The target is a bacterial toxin.

Target sequence: MSSRIIPYLQFMPKRYSFNSMYTFEYDLNKSQINLDKHDIDFEEAKLLWNDPDLIEIPANTSDESRFVIIAFHNGKHWSAVITYRDINIRIISVRRSRKNEVKFYESF

Starting binder: MTKKELFAEVRKVLMQTFKKTNEFEDAGNEKKADFFYALMQTLVAVVKAGASKEEIEKLLKIIKEELKQ

Backbone model:
Amino acid sequence: MSSRIIPYLQFMPKRYSFNSMYTFEYDLNKSQINLDKHDIDFEEAKLLWNDPDLIEIPANTSDESRFVIIAFHNGKHWSAVITYRDINIRIISVRRSRKNEVKFYESF
Amino acid sequence: MTKKELFAEVRKVLMQTFKKTNEFEDAGNEKKADFFYALMQTLVAVVKAGASKEEIEKLLKIIKEELKQ
């Protein structure tokens, strides 16, 4: 086998997706509560990672592994709270972005 | 670099390759878009396969050089 990457590349799907490279974790009950409250469940929230302009901000908490993700999806800006385990993502909550979060996203 | 710092760097480079993929796609350069997308996927595969810190750092260096185009 070639030690090059190239043969592997030729068999990959043509559609570009960023979210497919992560393994996502979440509590199913919390996902349903989020859907009821914010009109988005955590399965749909995976699609936020397909926004190439997604921004990540460290959450202002003592838990240094928490981040706020701001992304554009389905015509709207969404803000998600997550944690990392290696490159895996645990989704904690998702809601519509606040005006200051949208302005921050648009400043990039 | 620590394991935590290494994975933070991996995540940063993954996003950079995805941005590059979209930039070339938007410019109509399908060949280069496919190239960067596959670099992204290869980095993920190598990390998930349990590659050593040194192997991951080497791959990161190669990808960072490619990102300069």

Every structure here, like every gain, loss or neutral result, is a computational estimate and not a measurement.

T42F, in the binder's second helix, is predicted to be tolerated, with no real gain. Neither threonine nor phenylalanine keeps a contact with the target, so the ring apparently adds nothing to the interface. The starting design remains the current lead.

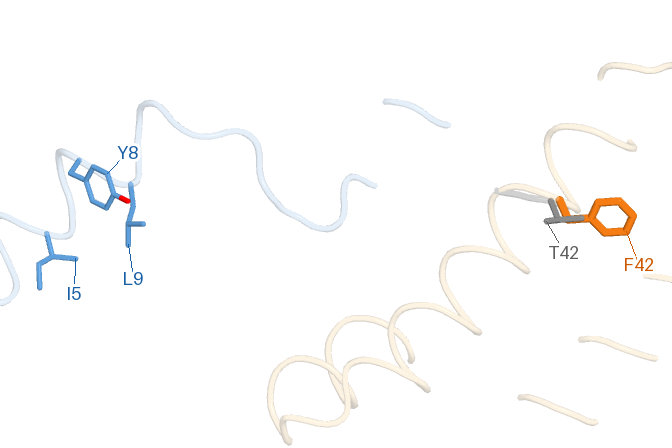
T42F, with the old side chain in gray, the new one in orange and target I5, Y8 and L9 in blue. Throughout, dashed lines are the polar contacts of just the one model drawn; the description keeps to bonds found in a majority of the models.

T21V, in helix 1, outperforms the start in silico and becomes the current lead. Both side chains rest against target Y16. Valine keeps threonine's branched shape but replaces its hydroxyl with a methyl, which probably suits an aromatic neighbor better. Binder Y37 also gains a hydrogen bond to target S20.

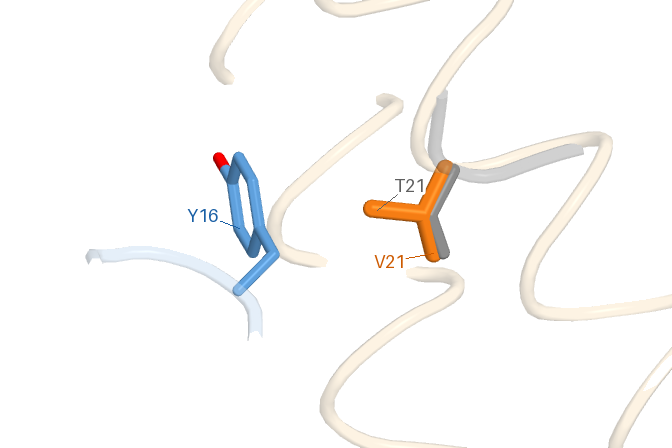
T21V beside target Y16.

With D34E and Y37F together in helix 2, predicted binding is weaker, and neither is kept. Binder E34 preserves the salt bridge to target R15, but backbone hydrogen bonding and packing replace aspartate's side-chain bond to target Y16. Binder F37 still touches target Y16 and M21, yet without a hydroxyl it loses the hydrogen bonds to target S20 and the S17 backbone. Either change could be responsible.

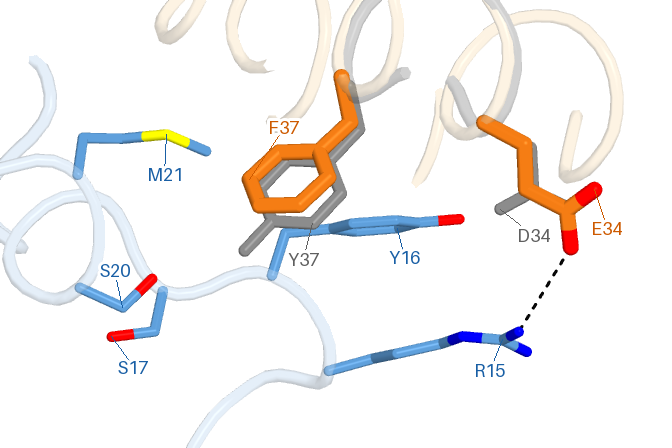
D34E and Y37F with target R15, Y16, S17, S20 and M21.

The helix 1 pair L14F and K19V is predicted to be severely damaging and is discarded. In the current lead, binder L14 lies against target F18, and binder K19 hydrogen bonds to the backbone of target P52. Valine cannot make that side-chain bond, and phenylalanine may crowd its neighbors, but the variant cannot be placed reliably on the target, so the cause is uncertain.

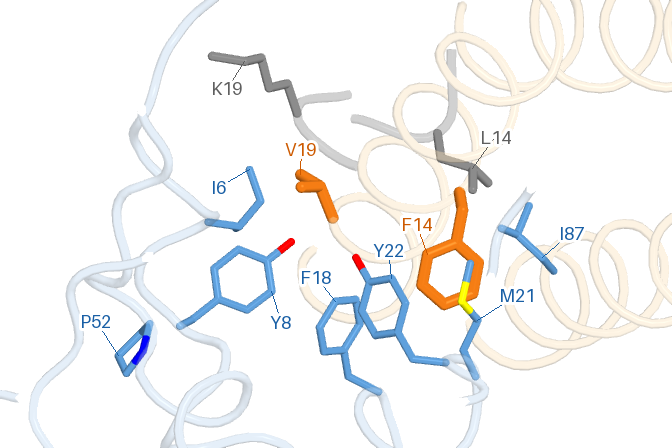
L14F and K19V with target I6, Y8, F18, M21, Y22, P52 and I87.

Combining F7R in helix 1 with A33L in helix 2 makes predicted binding far weaker, so the current lead stands. Before the changes, binder F7 touches target D86 and binder A33 sits against target Y16. Arginine might look like a natural partner for the aspartate, but no trustworthy bound arrangement emerges, and the effects of the two changes cannot be separated.

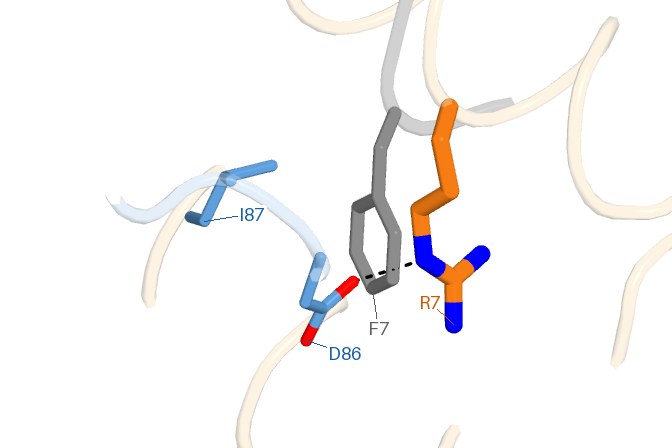
F7R with target D86 and I87.

A variant carrying M15K in helix 1 and V47L in helix 2 underperforms in silico and is dropped. Binder position 15 trades nonpolar contact with target F18 and L54 for a hydrogen bond to the L54 backbone. Binder L47 only grazes target I87, where valine sat snugly. Elsewhere, binder K19 gains a salt bridge to target D53, while binder R11 loses its bond to the target D86 backbone. Poorer packing at either changed site may outweigh the new polar contacts.

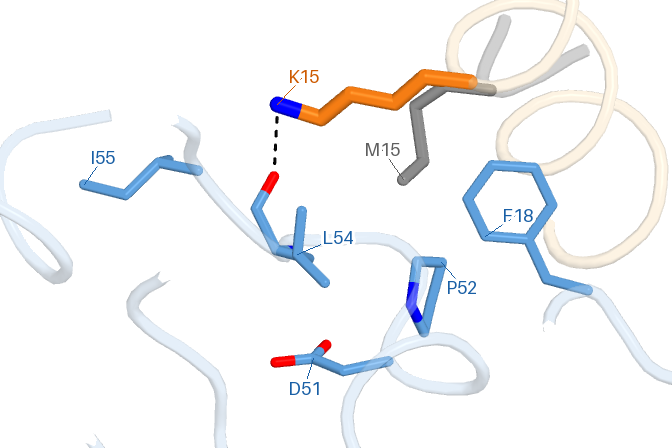
M15K with target F18, D51, P52, L54 and I55.

D26E leaves predicted binding about the same, and the current lead keeps aspartate. Neither acid at this helix 1 position engages the target consistently, so the extra methylene seems to matter little.

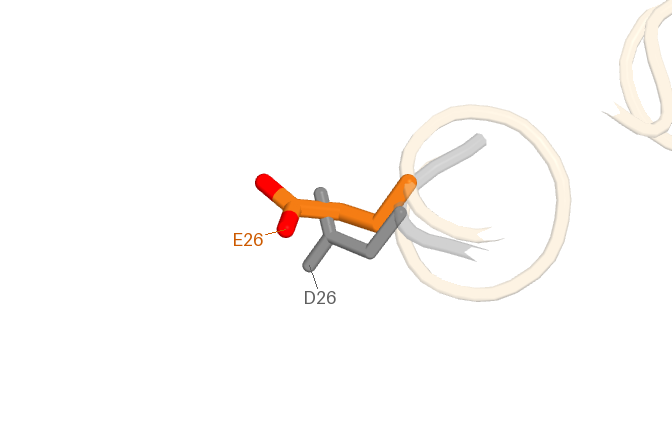
D26E, with no target residue near enough to be drawn.

F18Y, in helix 1, is predicted to be advantageous and is carried forward. The ring retains its contacts with target Y16, F18, N50 and P52, also touches S17, and now hydrogen bonds to the N50 backbone. Adding a polar anchor without giving up packing is the likely benefit. Binder Y37 also picks up a hydrogen bond to target S17.

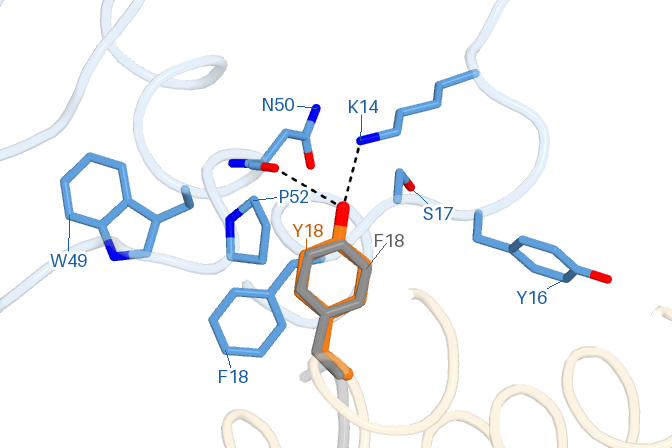
Binder F18Y with target K14, Y16, S17, F18, W49, N50 and P52.

Predicted binding is stronger with Y18H plus D26E, and both enter the current lead. The smaller histidine gives up target Y16 and S17 but holds on to target F18, N50 and P52, including the N50 backbone bond. Binder E26 still has no lasting partner. Target F18 now meets binder V21 and Y37 and loses binder L14 and M15, while binder D34 adds a backbone hydrogen bond to target Y16. Since D26E alone was neutral earlier, histidine is the likelier contributor, perhaps by letting the helices settle differently.

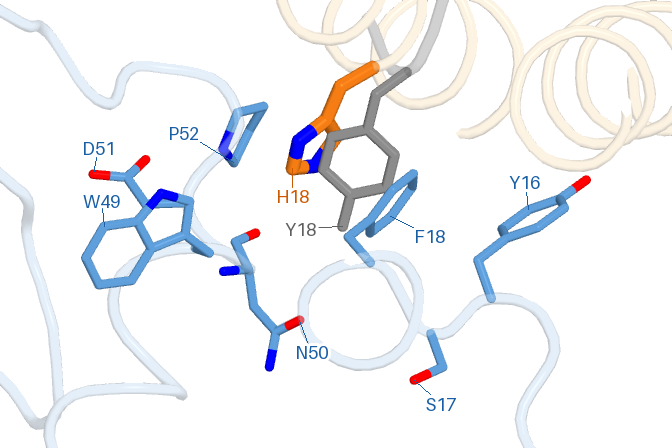
Y18H with target Y16, S17, F18, W49, N50, D51 and P52.

R11I, in helix 1, underperforms badly in silico and is rejected. Isoleucine still touches target Y84 but cannot reproduce arginine's hydrogen bond to the target D86 backbone. New contact between binder L14 and target Y22 comes with lost packing between binder Y37 and target S17. Arginine's reach and polar tip appear to supply something that a short hydrophobic group cannot.

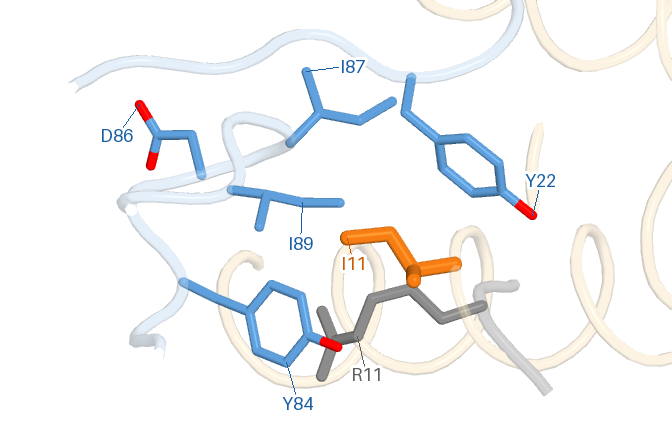
R11I with target Y22, Y84, D86, I87 and I89.

V21F is predicted to be damaging, so valine stays. Phenylalanine reaches the same target residues, Y16 and F18, but binder E25 and A33 both lose contact with Y16. Binder K4 also loses a hydrogen bond to target S65, although binder K48 gains one to the target M21 backbone. Taken with T21V, this suggests that the site suits a small nonpolar group and that a ring disturbs the neighbors.

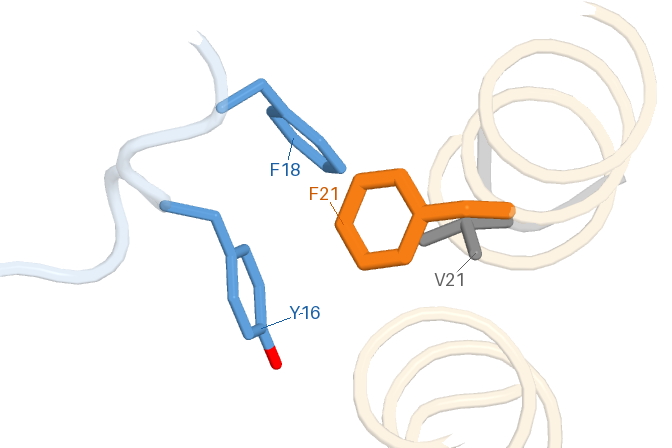
V21F with target Y16 and F18.

Y37L gives much weaker predicted binding and is not adopted. Tyrosine spans target Y16, S17, F18 and M21 and hydrogen bonds to the S17 backbone, whereas leucine reaches only Y16 and F18. Target Y16 also loses its packing with binder A33 and its hydrogen bonds with binder D34. The tyrosine thus seems to support this whole stretch of helix 2 against the target loop.

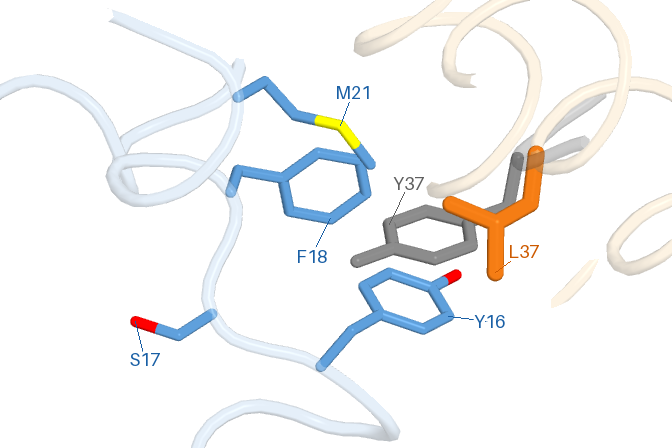
Y37L with target Y16, S17, F18 and M21.

In helix 2, M40I underperforms the current lead in silico, and methionine is retained. Both residues contact target F18 and M21, and the only loss is the bond from binder K4 to target S65. The local contacts do not explain the result, though a flexible, unbranched chain may simply fit better.

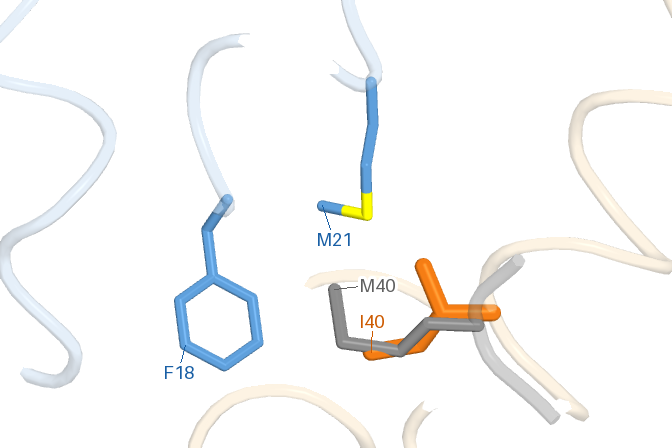
M40I with target F18 and M21.

M15W is predicted to be highly damaging and is set aside. Methionine by now only brushes target L54, while tryptophan presses against both L54 and Y22. Binder R11 and L14 gain packing too. However, binder H18 loses its packing with target N50 and P52 and bonds to target Y22, and the link from binder K4 to target S65 disappears. The bulky ring plausibly buys local contact at the expense of a more valuable arrangement nearby.

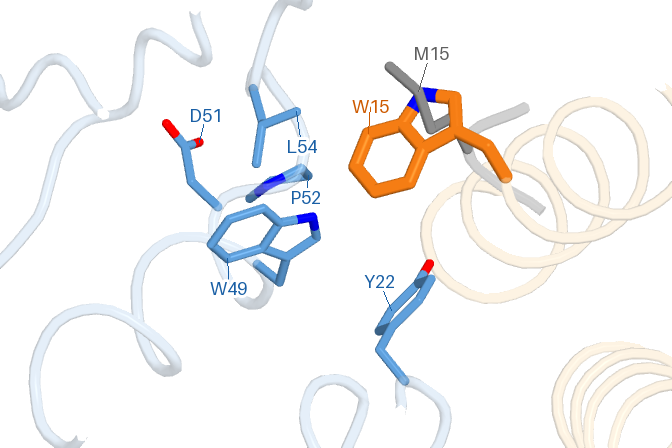
M15W with target Y22, W49, D51, P52 and L54.

Pairing F7H with Y37F weakens predicted binding, leaving the current lead unchanged. Binder H7 touches target I87 as well as D86. Binder F37 keeps target Y16, F18 and M21 but loses S17, including the backbone hydrogen bond. Both variants containing Y37F fall behind, which points toward a useful hydroxyl, although neither tests that change alone.

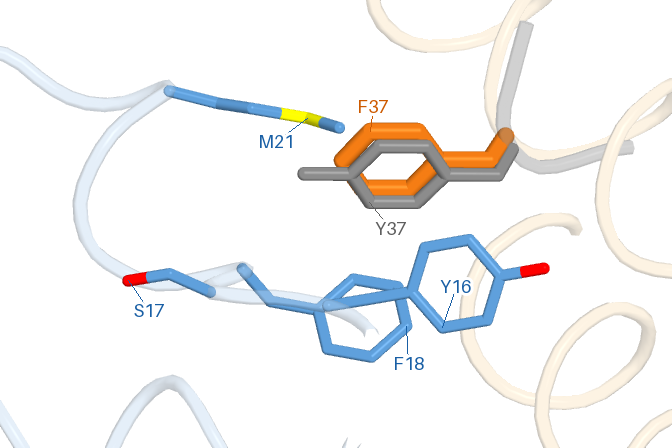
Y37F with target Y16, S17, F18 and M21.

V44M, in helix 2, outperforms the current lead in silico and takes its place. Valine contacts target M21, whereas the longer methionine reaches target I87. Salt bridges form from binder K3 to target D86 and from binder E25 to target R15, and binder L14 meets target Y22. Better hydrophobic coverage of I87 and these added contacts may explain the gain. Binder R11 loses its bond to the target D86 backbone here, so that bond alone probably does not account for the R11I result.

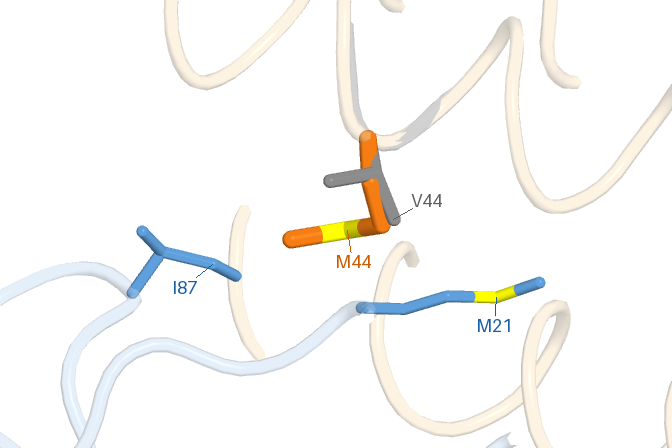
V44M with target M21 and I87.

E30D, in helix 2, is predicted to be roughly neutral and is not carried forward. Glutamate lies against target R15 and forms a salt bridge with it, while the shorter aspartate merely skims target Y16. The bridge from binder E25 to R15 goes too. These ion pairs may contribute little, as is common for charges exposed to water.

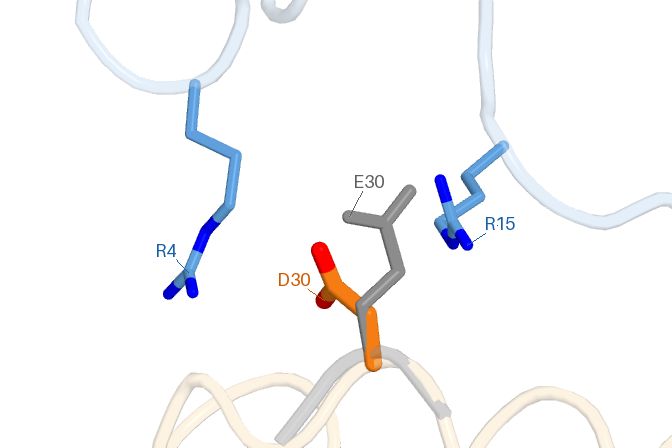
E30D with target R4 and R15.

The best design overall carries Y18H after F18Y (a net F18H), along with T21V, D26E and V44M. Its predicted binding is far stronger than that of the start, and its interface is modelled with confidence.

Final binder: MTKKELFAEVRKVLMQTHKKVNEFEEAGNEKKADFFYALMQTLMAVVKAGASKEEIEKLLKIIKEELKQ

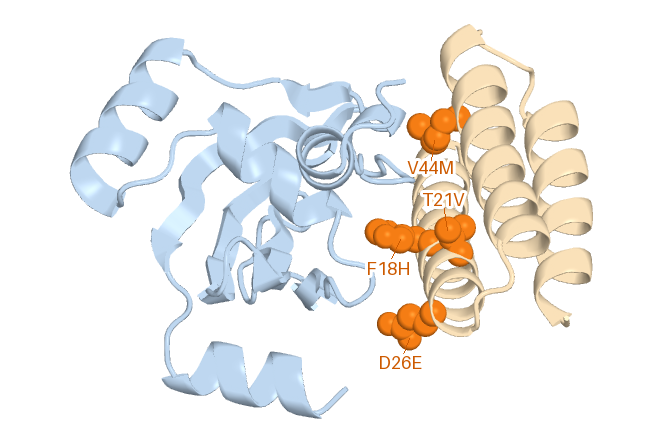
The final complex, with the target in pale blue, the binder in pale orange and side chains that differ from the start as orange spheres.

The predictions favor a binder that closely covers the target's R15 to F18 loop and nearby M21. On the binder, that means tyrosine at 37 for broad packing and a bond to the target S17 backbone, a small hydrophobic residue such as valine at 21, and methionine over isoleucine at 40. At binder position 18, they favor a ring that can hydrogen bond to the target N50 backbone, with histidine in the best design. Around target Y84 to I87, they favor arginine at binder position 11 and the long nonpolar chain of methionine at 44.

Binder F7, L14, K19, A33, D34 and V47 also line the interface and are sensible to keep, though each was changed only as part of a pair. Binder positions 26, 30 and 42 tolerate the substitutions tried. The changes to avoid in the binder, according to the predictions, are bulky aromatics at 15 or 21 and shorter, purely aliphatic side chains at 11 or 37.